# Tuning a nanobody against archaeal ribonuclease P protein component 4

The target is ribonuclease P protein component 4, from Archaea: MPNYKKIAKRIAKSRIHYLFERATKTFPENRELANKYVDLARLYAQRVRIKIPKEWKRRICHKCKKFLYPSVNCRIRMQSRKGKGSHVSITCLDCGNVNRYYIKI

The starting nanobody, numbered sequentially along its chain: QWQLVESGGGLVQAGGSLRLSCTASGFTSFIFLIGWYRQTAGNEREWVAFIDDGGGTEYADSVKGRFTISRDNAKNTVYLQMNSLKPEDTAVYYCAALDWGGRSLSWGQGTPVTVSS

However plausible they look, the structures and binding effects described here are computed, not measured.

## 1. S104->G

Can the binder's CDR3 spare a small side chain, as in S104->G? The prediction is a large loss. Serine rests against target K104, and with glycine the binder has no reliable placement. Glycine may loosen a stretch whose neighbours, binder R103 and L105, make backbone hydrogen bonds with that lysine.

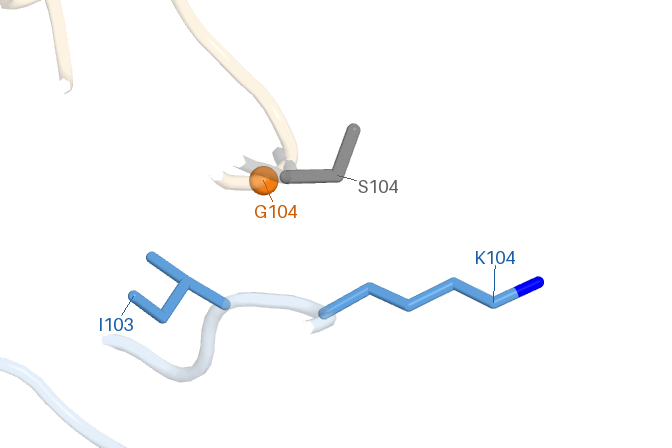
S104->G beside target I103 and K104, with the old side chain in gray, the new in orange and target residues in blue. Here and below, any dashes link polar atoms that lie close in one sampled model; some don't hold up in repeat predictions, and the text doesn't count them.

## 2. W100->D + R103->F

What does W100->D + R103->F do in CDR3? The modelled interaction gets much weaker. Binder W100 lies against target E55, R58, R59 and P70, while binder R103 sits near target K54. The variant has no dependable pose. Replacing a broad ring with a small acid beside target E55 is the likelier cause, though the mutations are not separated.

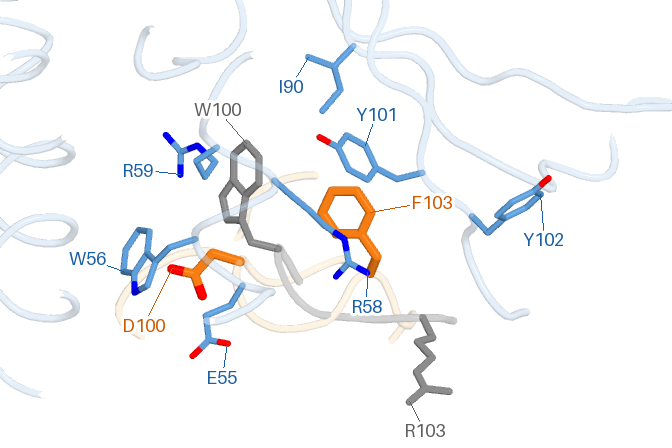
W100->D + R103->F, with target E55, W56, R58 and R59.

## 3. F50->Y + L105->S

How about more polar side chains in CDR2 and CDR3, with F50->Y + L105->S? This pair is predicted to destabilize the complex greatly. Binder F50 meets target M78, and binder L105 meets target I105. Both are hydrophobic pairings that a hydroxyl could spoil, but the variant's placement is too uncertain to show which suffers.

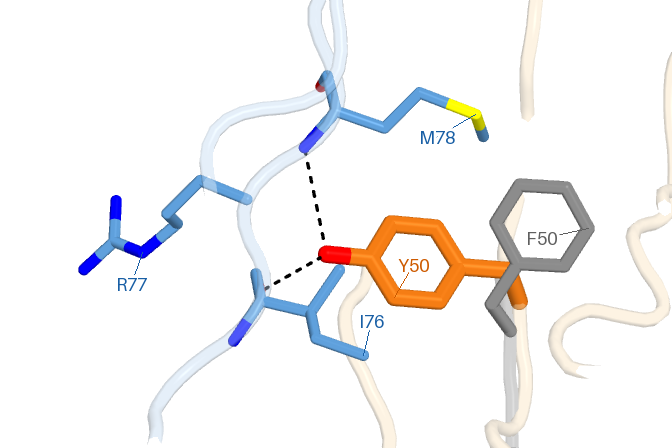
F50->Y near target I76, R77 and M78.

## 4. G54->A

Does one methyl group, added by G54->A in CDR2, matter? It brings a large predicted loss. Binder G54 only grazes target P70 and S71, and the alanine variant has no clear pose, so contacts do not explain the result. Perhaps the loop needs a backbone shape that glycine adopts most easily.

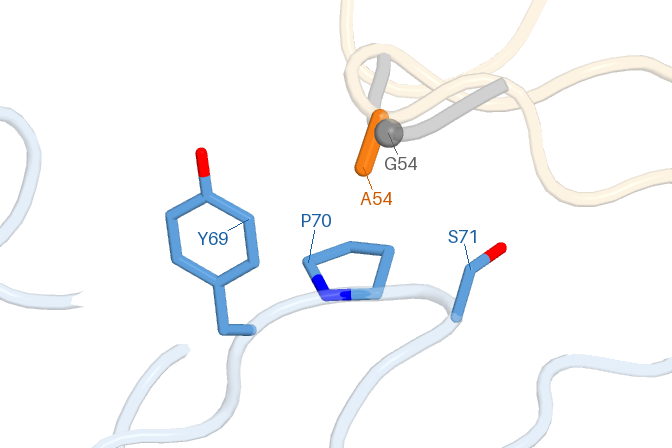
G54->A next to target Y69, P70 and S71.

## 5. E58->K

What follows a charge reversal in CDR2, E58->K? The modelled interaction gets weaker. Binder E58 forms a salt bridge with target R77, and lysine would put two positive charges together. Repulsion is a reasonable inference, although the variant cannot be placed with confidence.

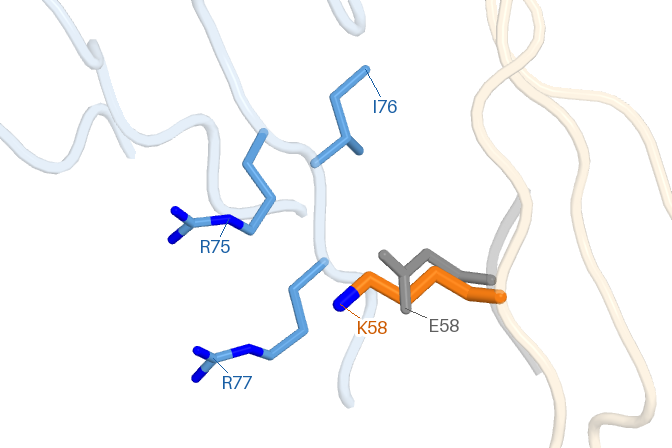
E58->K with target R75, I76 and R77.

## 6. F50->L + R103->L

How do leucines fare in CDR2 and CDR3, as F50->L + R103->L? Predicted binding falls sharply. The binder gives up the ring that touches target M78 and the positive charge near target K54, and no trustworthy pose emerges. Removing a like charge ought to help, which casts suspicion on position 50 without proving the case.

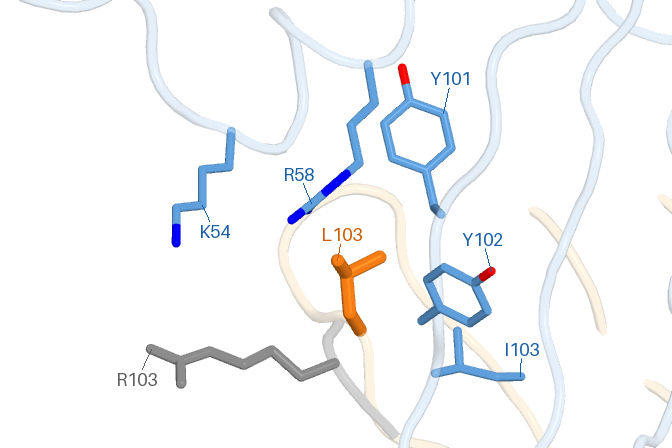
R103->L among target K54, R58, Y102 and I103.

## 7. L33->F + D52->L

What if L33->F + D52->L adds hydrophobic bulk to CDR1 and CDR2? The result is a large predicted loss. Binder L33 touches target I76, while binder D52 contacts target P70 and hydrogen bonds to S71. Phenylalanine may crowd its site, and leucine's side chain cannot hydrogen bond, but without a settled pose either explanation is tentative.

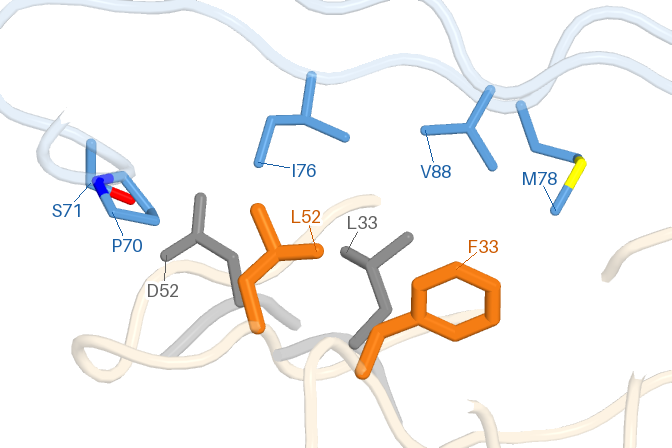
L33->F + D52->L, with target P70, S71, I76 and M78.

## 8. F30->M + L33->V

And if CDR1 is trimmed by F30->M + L33->V? Predicted binding stays about the same, so the start remains the best design so far. Methionine keeps phenylalanine's contact with target W56 and also reaches E55, while valine touches target I76 as leucine does. These positions seem to tolerate somewhat smaller hydrophobic residues.

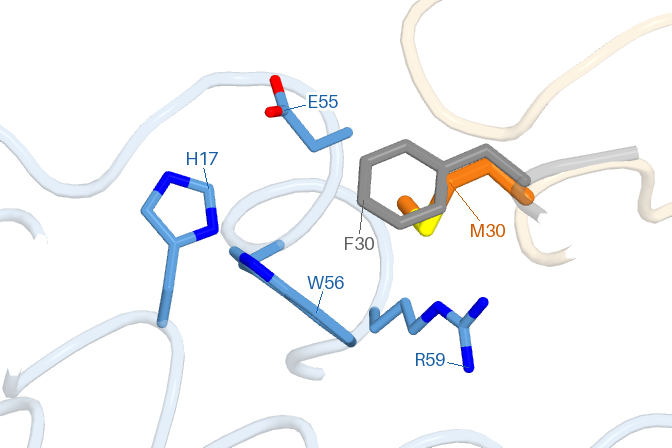
F30->M near target H17, E55, W56 and R59.

## 9. F32->L

What happens when another CDR1 ring goes, through F32->L? The modelled interaction gets much stronger, and this becomes the best design so far. Phenylalanine contacts target I76, V88 and I90, whereas leucine keeps only I76. However, binder L33 now reaches target M78, and binder L98 reaches target V88. The smaller side chain may let the surrounding loops settle more comfortably onto these hydrophobic strands, so a residue's own contacts are only part of the story.

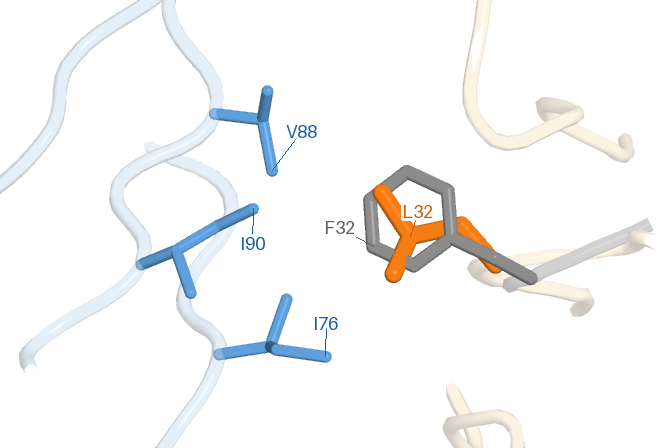
F32->L against target I76, V88 and I90.

## 10. D52->Y + D53->E

With L32 in place, how does CDR2 respond to D52->Y + D53->E? There is a predicted gain, and both mutations carry forward. Before the change, binder D52 hydrogen bonds to target S71 and touches I76. Tyrosine instead lies along target I76, R77 and M78 and hydrogen bonds to the M78 backbone. Binder position 53 stays against target P70.

Elsewhere, binder W100 picks up target I76, while binder L33 and L98 lose target I76 and V88, respectively. Tyrosine's fit along the strand probably drives the gain, but it is not tested alone.

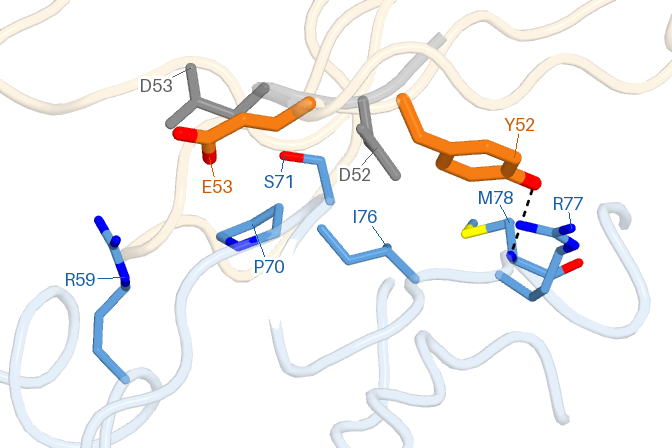
D52->Y + D53->E, with target P70, S71, I76, R77 and M78.

## 11. W100->D + S104->Y

Can CDR3 trade one ring for another, with W100->D + S104->Y? The exchange is predicted to destabilize the complex severely. Binder W100 by now spans target E55, R58, R59, P70, I76 and I90, and binder S104 touches target K104. The variant finds no convincing placement. Both steps containing W100->D fare badly, which points to the tryptophan, although each includes a second mutation.

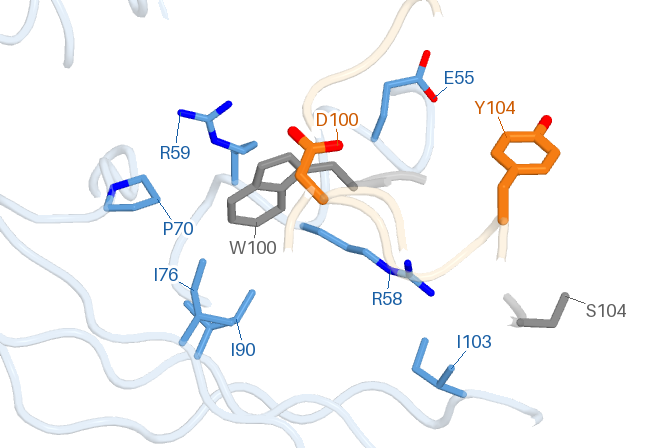
W100->D + S104->Y laid onto the earlier design's pose, with target E55, R58, R59, P70 and I103.

## 12. E53->D + R103->D

What comes of E53->D + R103->D, which restores a CDR2 aspartate and reverses a CDR3 charge? It is predicted to stabilize the complex, and both mutations join the best design so far. Binder R103 holds a positive charge close to target K54; aspartate forms salt bridges with target K54 and R58 and keeps the backbone hydrogen bond to K104. Binder position 53 still touches target P70, while binder F30 loses target T24. Turning repulsion into attraction is the likeliest explanation, though the two mutations arrive together.

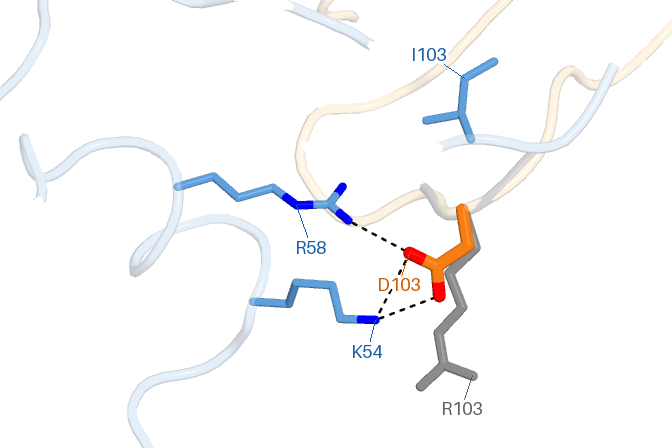
R103->D with target K54, R58 and I103.

## 13. D53->V + G54->H

How does CDR2 take D53->V + G54->H? The modelled interaction weakens. Valine keeps aspartate's contact with target P70, and histidine leans on target P70, S71 and I76, where glycine makes hardly any contact. Losing the acid or glycine's backbone freedom may cost more than the extra contact returns.

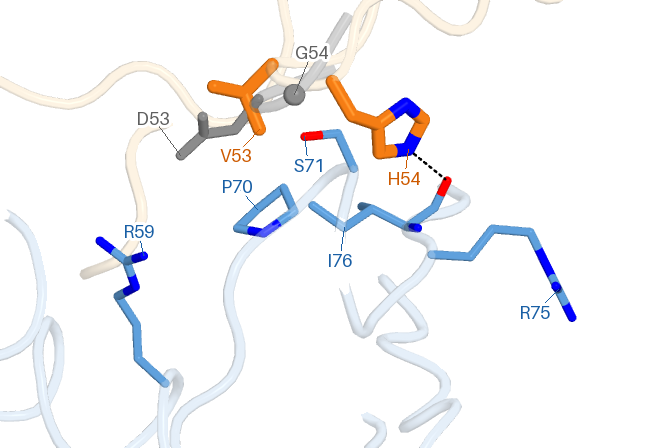
D53->V + G54->H beside target P70, S71 and I76.

## 14. Y52->I + G101->H

What about Y52->I + G101->H, in CDR2 and CDR3? A large predicted loss follows. Isoleucine retains target I76 but gives up tyrosine's contact with R77 and its hydrogen bond to the M78 backbone. Histidine hydrogen bonds to target E55, which glycine only brushes. That new bond may be too little to replace the tyrosine, or histidine may itself strain the loop.

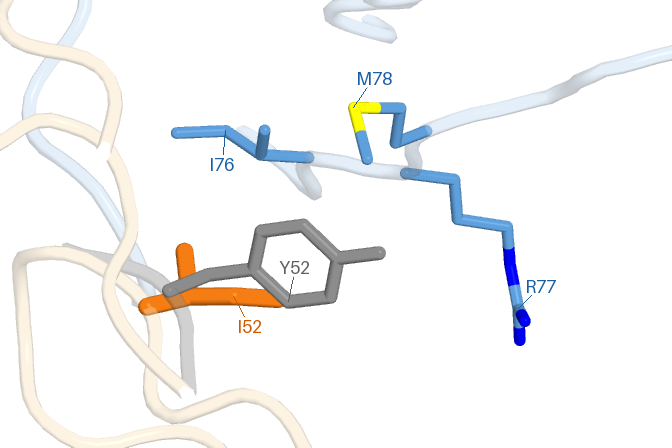
Y52->I along target I76, R77 and M78.

## 15. E58->D

Does the length of a CDR2 acid matter, as in E58->D? Predicted binding is essentially unchanged, and E58 stays. In the best design so far, this glutamate rests against target R77 and forms a salt bridge with R81. Aspartate keeps the bridge. Together with the lysine in step 5, this suggests that charge matters more than reach.

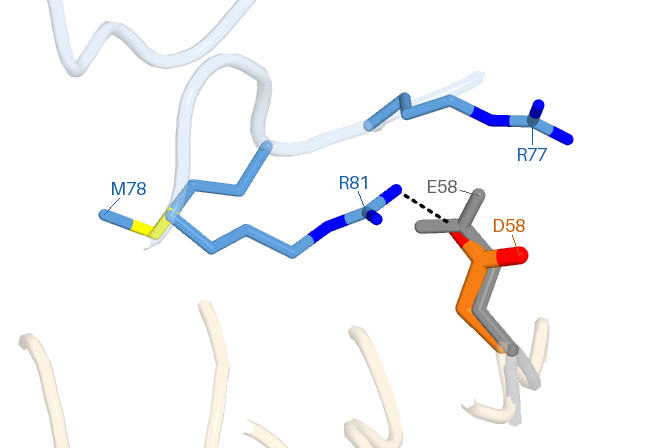
E58->D near target R77, M78 and R81.

## 16. Y52->D + G54->V

Where does Y52->D + G54->V leave CDR2? The modelled interaction gets far weaker. Tyrosine's hold on target I76, R77 and M78 is removed, and a branched residue replaces the glycine near target P70 and S71. No reliable pose results, and steps 4 and 10 suggest that both mutations could contribute.

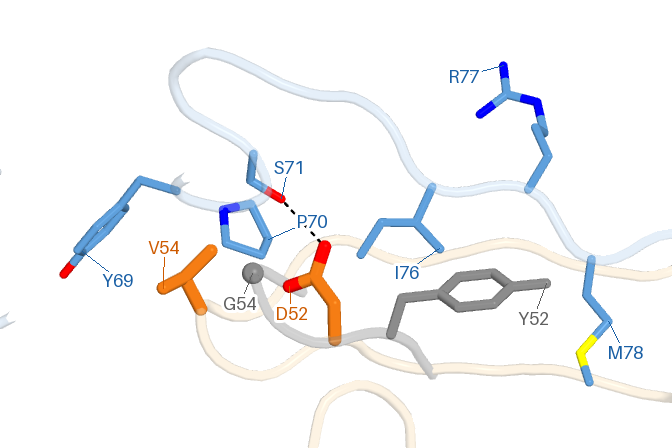
Y52->D + G54->V, with target P70, S71, I76, R77 and M78.

## 17. S29->I + E58->D

What if a CDR1 change accompanies the shorter acid, in S29->I + E58->D? The prediction shows neither a clear gain nor a loss, and the pair is not kept. Binder S29 touches target E55, whereas isoleucine finds no lasting partner, and binder F30 gains target W56. The salt bridge from binder position 58 moves from target R81 to R77, so either arginine seems able to serve.

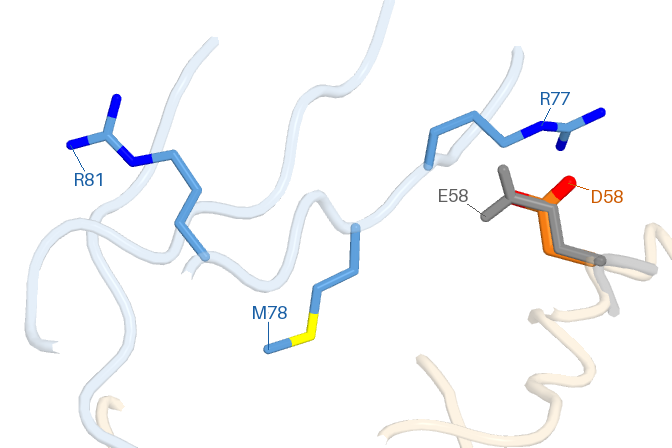
E58->D shown with target R77, M78 and R81.

## 18. S104->D

How does another acid in CDR3, S104->D, fare? The modelled interaction holds about level, and serine stays. Both side chains rest against target K104, and aspartate makes no salt bridge with it. Set beside the glycine in step 1, this suggests that having a side chain here matters more than its charge.

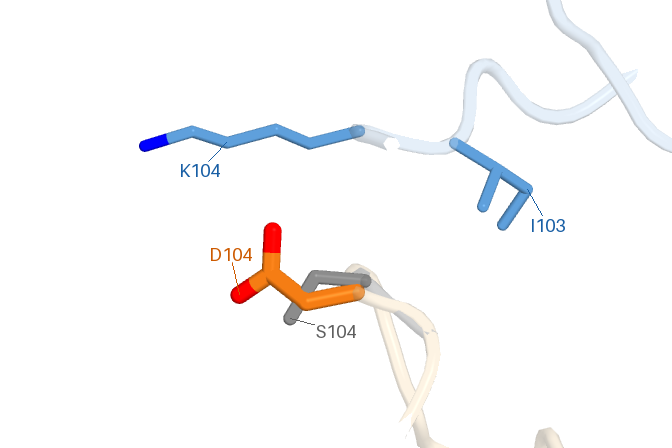
S104->D beside target I103 and K104.

## What does this target want from a binder?

The best design overall comes from step 12: QWQLVESGGGLVQAGGSLRLSCTASGFTSFILLIGWYRQTAGNEREWVAFIYDGGGTEYADSVKGRFTISRDNAKNTVYLQMNSLKPEDTAVYYCAALDWGGDSLSWGQGTPVTVSS

It differs from the start by F32->L + D52->Y + R103->D, with a large predicted gain and a confidently modelled interface.

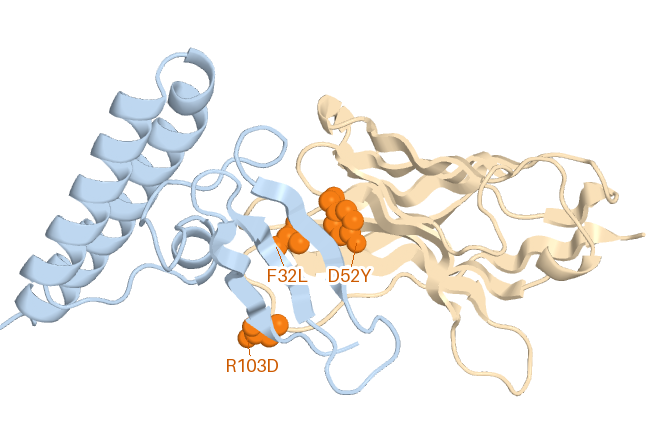
The whole final complex, with the target in pale blue, the binder in pale orange and the side chains that differ from the start as orange spheres.

The predictions favor well-fitted hydrophobic cover for the target's strands. That means leucine rather than phenylalanine at binder position 32, against target I76 and V88, with binder L33 and F50 against target M78. Tyrosine at binder position 52 appears to suit the same surface, offering both a ring and a hydrogen bond to the target's backbone.

In CDR3, they favor W100, which reaches from the target's helix around R58 to I76 and I90. Binder positions 103 and 105 pair with the backbone of target K104, with serine or aspartate between them, while binder L105 and W107 cover target I105. Acids suit the basic patches: aspartate at binder position 103 for target K54 and R58, and either acid at binder position 58 for target R77 or R81.

On the binder, the predictions argue against lysine at 58, glycine at 104 and replacing the glycine at 54. Less directly, since the evidence comes from paired mutations, they also favor leaving F50, Y52, W100 and L105 in place.